User: How does this minibinder sit on its target, a DUF222 domain-containing protein from Glycomyces?

Target: MGQQISLGFDANEREFFARALEESGGPAHVTDALAAFVGFIDAADMVKRCNDIADQVRRDGSIDAADLRRSQLACEILFSSDIHGSGLDWEATTGLSDADAIGLLRRVQVKMLGLRR

Starting binder: MTLRELELETMRLIIDFFIDQGLTDKEILKEFKKPIKYKGSPNIPGRLTREEFKSSAKAIIKELRAQ

Folding the sequences together gives this model.
């Protein structure tokens, strides 16, 4: 168990972040190359770890320090990419509008970057 | 780091990855449609404008392909 960091997300930010990571197991097209780029071992690892991170964040709002950068980058791609993420399907799969989601994404990312010292 | 710097850094990393995957410039720019489209709704202070985002993506592609 590595260093655990409290993310300081409000309820909407926590839900957005967890939901974005869970897209890895849903409509997203996670490849071994994407997983390696983001910082996971392979596609199966990325799907497993993104869901584990989502579960932990929902439970207590914390994350392993080693997961800060890779989960921040993963949620960007899983939200925005038509090729590797939800892309145009985001609203249908999550029920959260693209406009609201981009705002939550940027707020989450700024908070996480402040924690990466 | 500012929100503008975060957007530029993230964009650079993702474009570099897409170039490595063999995407064309058109395909890469298409992948940024969502961040570009929703710049003004809701208005988030400190983000790149739509024009800045698009021009920065093109400049980054040109720079990275020249390496």

Model: The binder's first helix lies against target Phe37, Ile77 and Leu113. Its second meets the target's stretch from Phe79 to Gly87, and a following loop reaches Asp98 and Arg106. All structures and binding effects here are model predictions, not experimental findings.

User: Binder Leu6 touches target Gln109 and Leu113, while Glu31 hydrogen-bonds to target Ser81 and the Asp82 backbone. True or false: L6V+E31R binds about as well as the start.

Model: False; predicted binding is far worse, with no reliable placement on the target. Arginine may be unable to replace glutamate as a hydrogen-bond acceptor, but the shortened Leu6 could also matter.

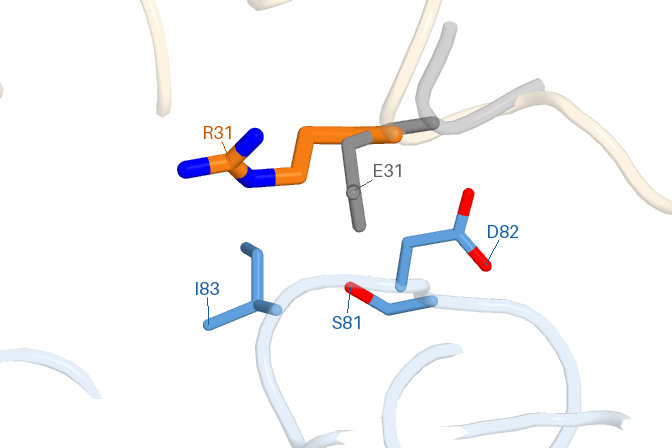
E31R beside target Ser81, Asp82 and Ile83, with the old side chain gray, the new orange and the target blue. The close-ups each come from a single predicted structure, whose polar contacts are dashed; a bond that most other predictions lack is treated as absent in the text.

User: Binder Leu13 rests on target Phe37, and Glu31 also touches target Ile83. How does binding shift, if at all, with L13S+E31N?

Model: It is predicted to fall. Ser13 still meets Phe37 and Asn31 keeps both hydrogen bonds, but the Ile83 contact goes, and binder Lys34 and Pro35 leave target Ser80. The smaller side chains probably fit less snugly.

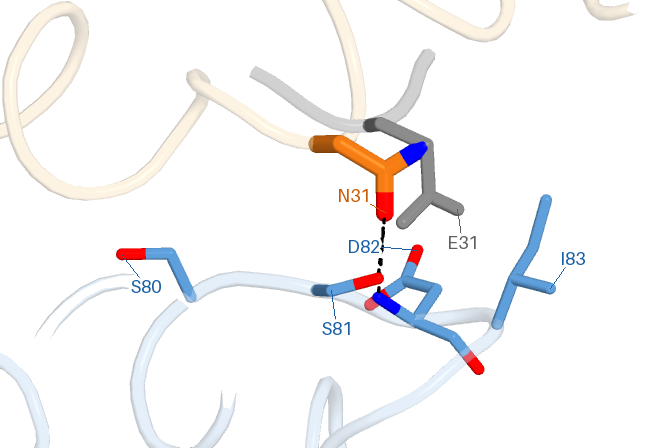
E31N with target Ser80 to Ile83.

User: Binder Lys34 pairs with target Asp98 and hydrogen-bonds to the Phe79 and Gly87 backbones; Pro42 grazes target Ala99. Following K34V+P42D, how does binding compare?

Model: It is far weaker in the prediction. Val34 touches only Phe79, and Asp42 has no lasting partner. Losing lysine's reach and charge is the likely cause.

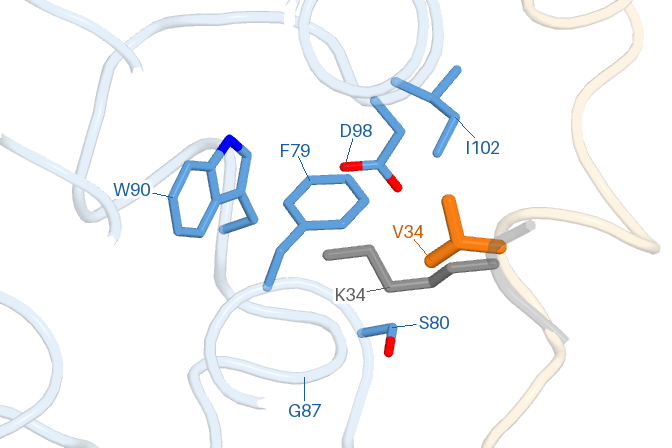
K34V with target Phe79, Gly87 and Asp98.

User: Binder Tyr38 hydrogen-bonds to target Asp98, and Arg47 lies against the similarly charged target Arg106. Is it true that Y38W+R47N leaves binding about equal?

Model: No, modelled binding is worse. Trp38 moves to target Ile102 and Arg106, while Asn47 only brushes Arg106. The lost hydrogen bond may outweigh any relief from repulsion.

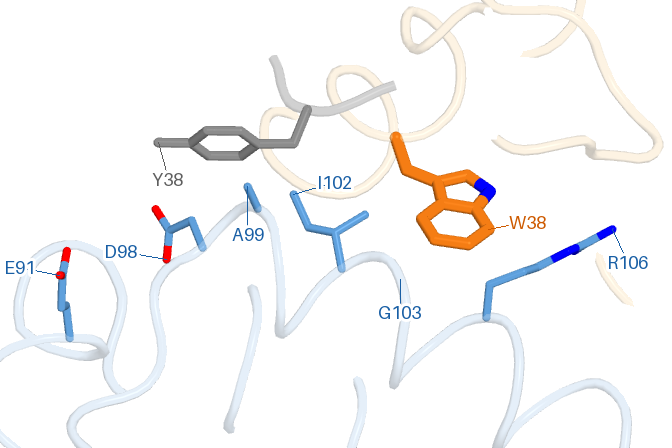
Y38W with target Asp98, Ile102 and Arg106.

User: Binder Lys33 has no lasting contact, and Pro35 touches target Ser80. Does K33R+P35N shift binding?

Model: Predicted binding rises, making this the best design so far. Arg33 forms a salt bridge with target Asp82, and Asn35 hydrogen-bonds to target Glu76 and Arg106, which proline's side chain cannot do. Either change could be responsible, and both carry forward.

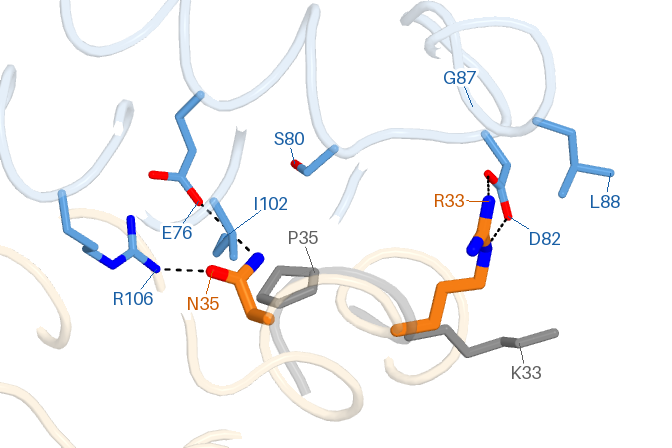
P35N+K33R with target Glu76, Asp82 and Arg106.

User: Binder Leu13 still covers target Phe37, and Arg47 sits near target Arg106. After L13V+R47N, how does the mutant compare with the best design so far?

Model: It is predicted to bind worse. Val13 keeps touching Phe37, Asn47 loses contact, and binder Lys39 brings another positive charge near Arg106. Valine may also cover the ring less well and suit a helix less.

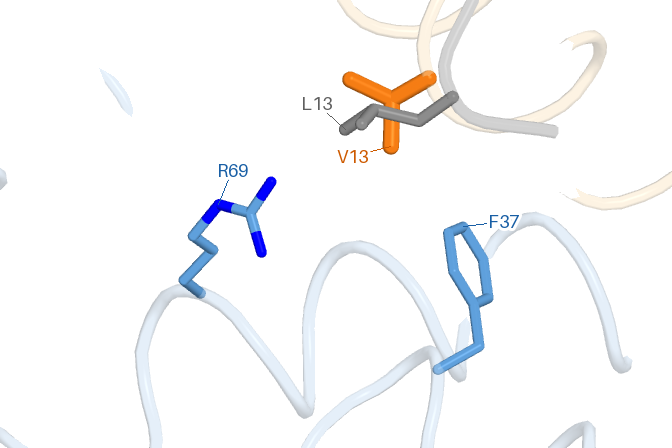
L13V with target Phe37 and Arg69.

User: Binder Glu9 skims target Arg116, and Lys34 bridges to target Asp98. True or false: E9G+K34H binds about equally well.

Model: False; the computed drop is large. Gly9 loses contact. His34 hydrogen-bonds to Asp98 and the target's Gly87 backbone, but lacks the salt bridge and the Phe79 backbone bond. Mostly neutral histidine seems a poor substitute, and glycine may loosen the helix.

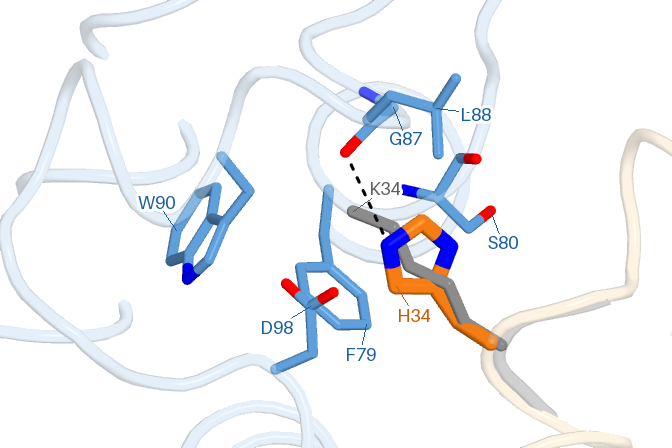
K34H with target Phe79, Gly87 and Asp98.

User: Binder Glu7 forms a salt bridge with target Arg106, and Ser41 grazes target Gly103. Which way, if any, does E7Q+S41I move binding?

Model: Upward, in the prediction, so both changes join the best design so far. Gln7 gives up the bridge, but Ile41 settles on Gly103, binder Glu9 pairs with target Arg116, and binder Arg47's repulsion with Arg106 disappears. Isoleucine plausibly fills the space glycine leaves, though its effect is not isolated.

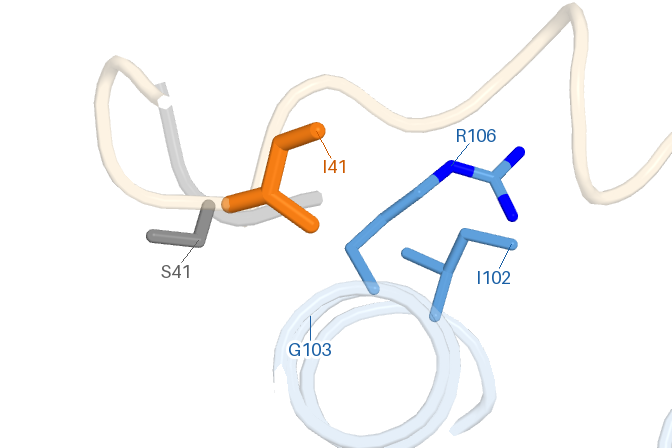
S41I with target Ile102, Gly103 and Arg106.

User: Binder Leu13 lies on target Phe37, while Lys39 has no regular partner. How does L13A+K39Q compare?

Model: Predicted binding is much worse, and the binder sits differently. Ala13 still meets Phe37, while Gln39 reaches target Ile83 and the Gly85 backbone. Alanine may be too small to hold the original arrangement.

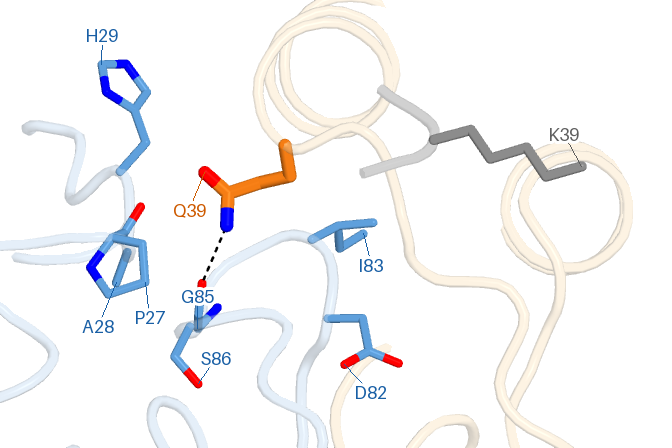
K39Q with target Ile83 and Gly85, the old binder overlaid on the new pose.

User: Binder Phe18 lightly touches target Ser81 and His84, and Pro42 has no stable contact. Is F18Y+P42E about equal to the best design so far?

Model: No, it is predicted to be far worse, and no dependable pose emerges. The added hydroxyl might crowd the interface, or losing proline might relax the loop; the contacts cannot settle it.

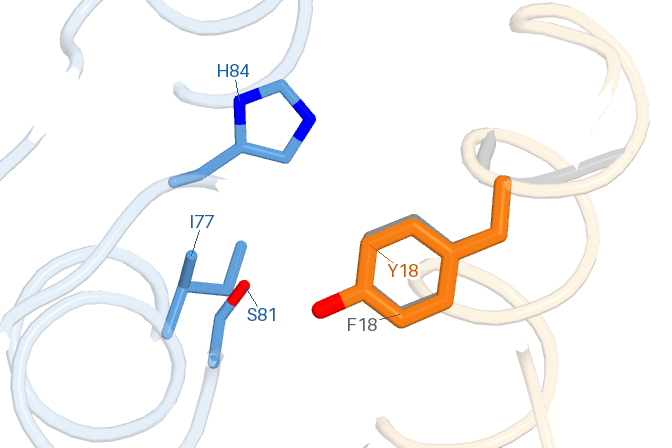
F18Y with target Ile77, Ser81 and His84, the mutant overlaid on the earlier pose.

User: With binder Phe18 at that same edge and Lys39 unpartnered, how does F18Y+K39Q shift binding?

Model: Sharply downward, as modelled. The binder repositions, putting Tyr18 on target Ala33 and Gln39 against target Ala28 and the Ile83 backbone. These contacts probably reflect displacement more than a useful fit.

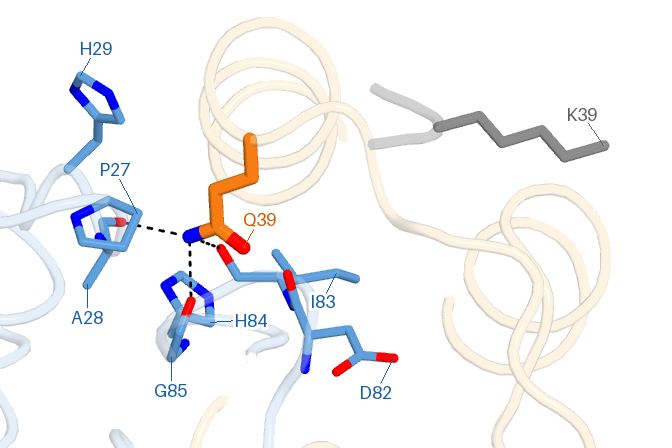
K39Q with target Ala28 and Ile83, the old binder overlaid on the new pose.

User: Following L13A+F18Y, which alters the binder's contacts with target Phe37, Ser81 and His84, how does binding compare?

Model: It is predicted to be far poorer. In an altered pose, Ala13 hardly reaches Phe37 and Tyr18 lies on target Ala33. Weaker hydrophobic packing may let the helix slide.

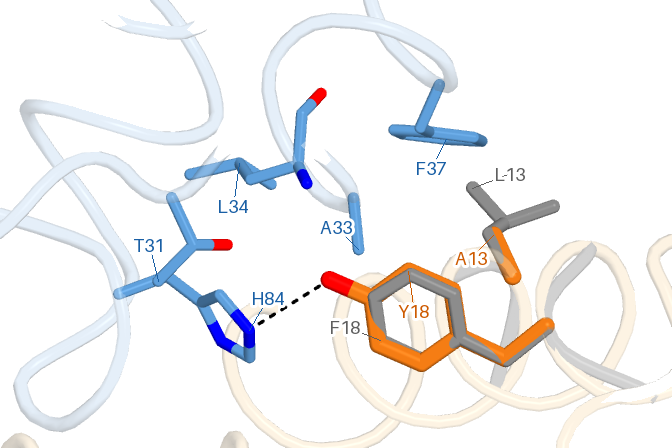
F18Y+L13A with target Ala33, Phe37 and His84, the old binder overlaid on the new pose.

User: True or false: L13K+F18Y, at those same contacts, matches the best design so far.

Model: False; expected binding is much weaker. The pose changes, with Lys13 touching Phe37 and pairing with target Glu76, and Tyr18 again on Ala33. The hydroxyl is a recurring suspect, although F18Y never appears alone.

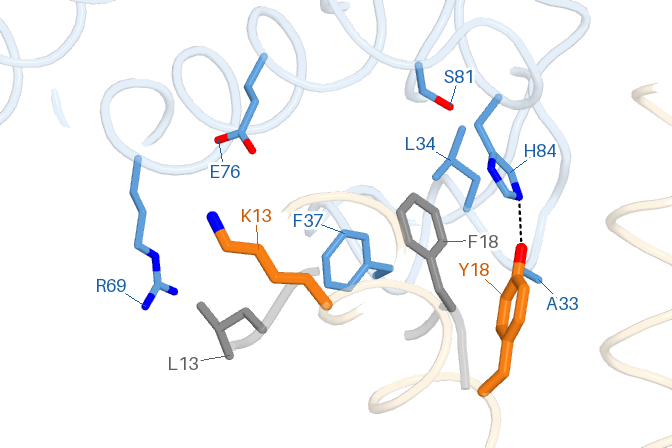
L13K+F18Y with target Ala33, Phe37 and Glu76.

User: Binder Glu9 bridges target Arg69 and Arg116, and Thr10 brushes target Gln72, Leu73 and Glu76. Does binding move with E9I+T10E?

Model: It falls steeply in the prediction, and the binder shifts. Ile9 has no lasting contact, while Glu10 meets target Ile77 and hydrogen-bonds to Ser80. Losing both bridges and adding an acid near Glu76 probably both hurt.

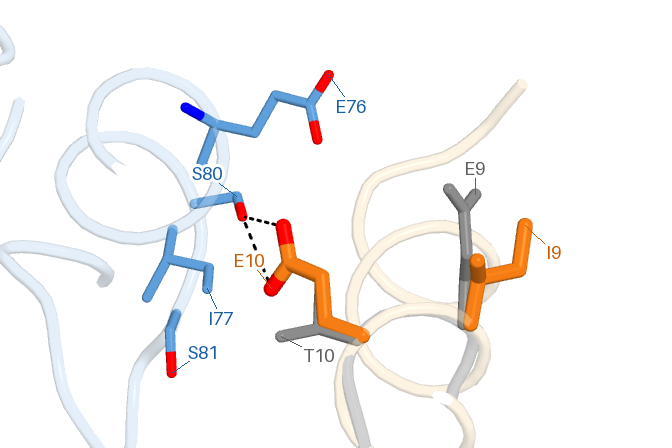
T10E+E9I with target Glu76, Ile77 and Ser80, the old binder overlaid on the new pose.

User: Binder Leu3 touches target Val110, and Tyr38 covers target Asp98, Ala99 and Ile102. How does L3P+Y38F compare?

Model: Predicted binding is far worse. Pro3 touches Val110 and target Leu113, but Phe38 keeps only Asp98. The hydroxyl may help position the ring, and proline may disturb the helix.

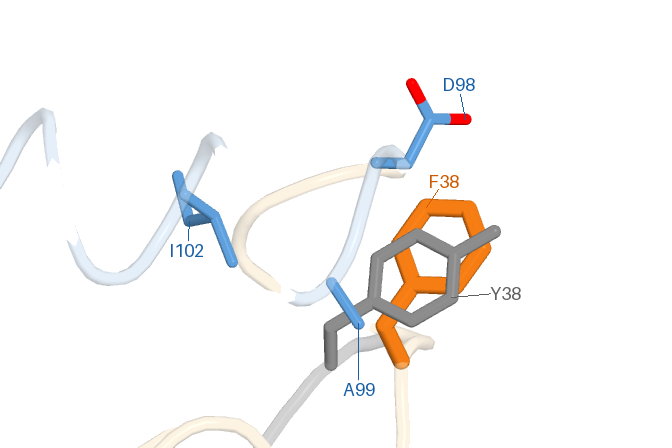
Y38F with target Asp98, Ala99 and Ile102.

User: Binder Leu6 rests on target Gln109 and Leu113; Glu31 hydrogen-bonds to target Ser81 and the Asp82 and Ile83 backbones. Does L6R+E31R bind about equally well?

Model: No, far worse by prediction, with no convincing placement. Arginine at 31 again looks unsuited to those hydrogen bonds, though a charge beside Leu113 could also be costly.

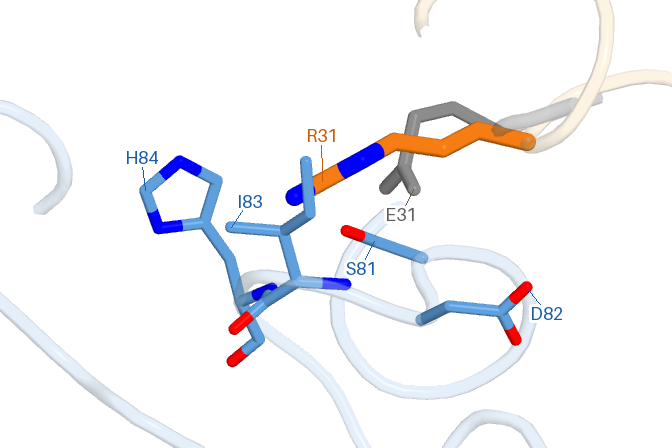
E31R with target Ser81 to His84, the mutant overlaid on the earlier pose.

User: Which design is best overall?

Model: The one carrying E7Q+K33R+P35N+S41I, predicted to bind far better than the start, with a confidently modelled interface.

Final binder: MTLRELQLETMRLIIDFFIDQGLTDKEILKEFRKNIKYKGIPNIPGRLTREEFKSSAKAIIKELRAQ

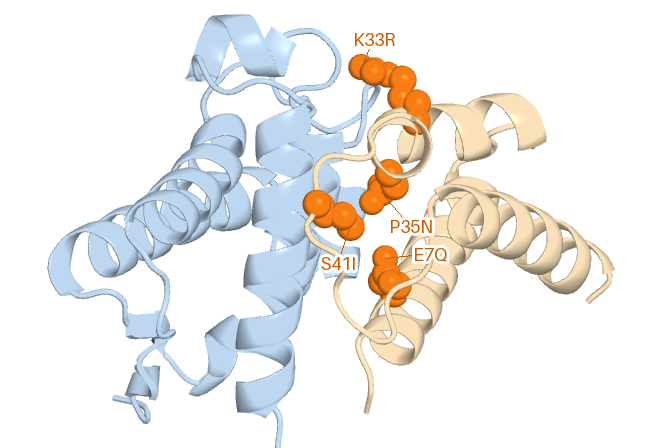
The final complex, with the target pale blue, the binder pale orange and the changed side chains as orange spheres.

User: What does this target want from a binder?

Model: The predictions favor hydrophobic binder side chains on two target patches: Leu13, Ile14 and Phe17 around Phe37, and Met1, Leu3 and Leu6 around Val110 and Leu113. They also favor specific polar partners: binder Glu9 for target Arg69 and Arg116, Glu31 for the Ser81 loop, Arg33 for Asp82, Lys34 for Asp98 and nearby backbone, and Asn35 for Arg106. In the binder's loop, Tyr38 covers target Asp98, Ala99 and Ile102, and Ile41 covers Gly103.

They disfavor shrinking or charging binder Leu13, tyrosine at 18, arginine at 31, and replacing Glu9, Lys34 or Tyr38. Because the changes come in pairs, each single-position preference remains an inference.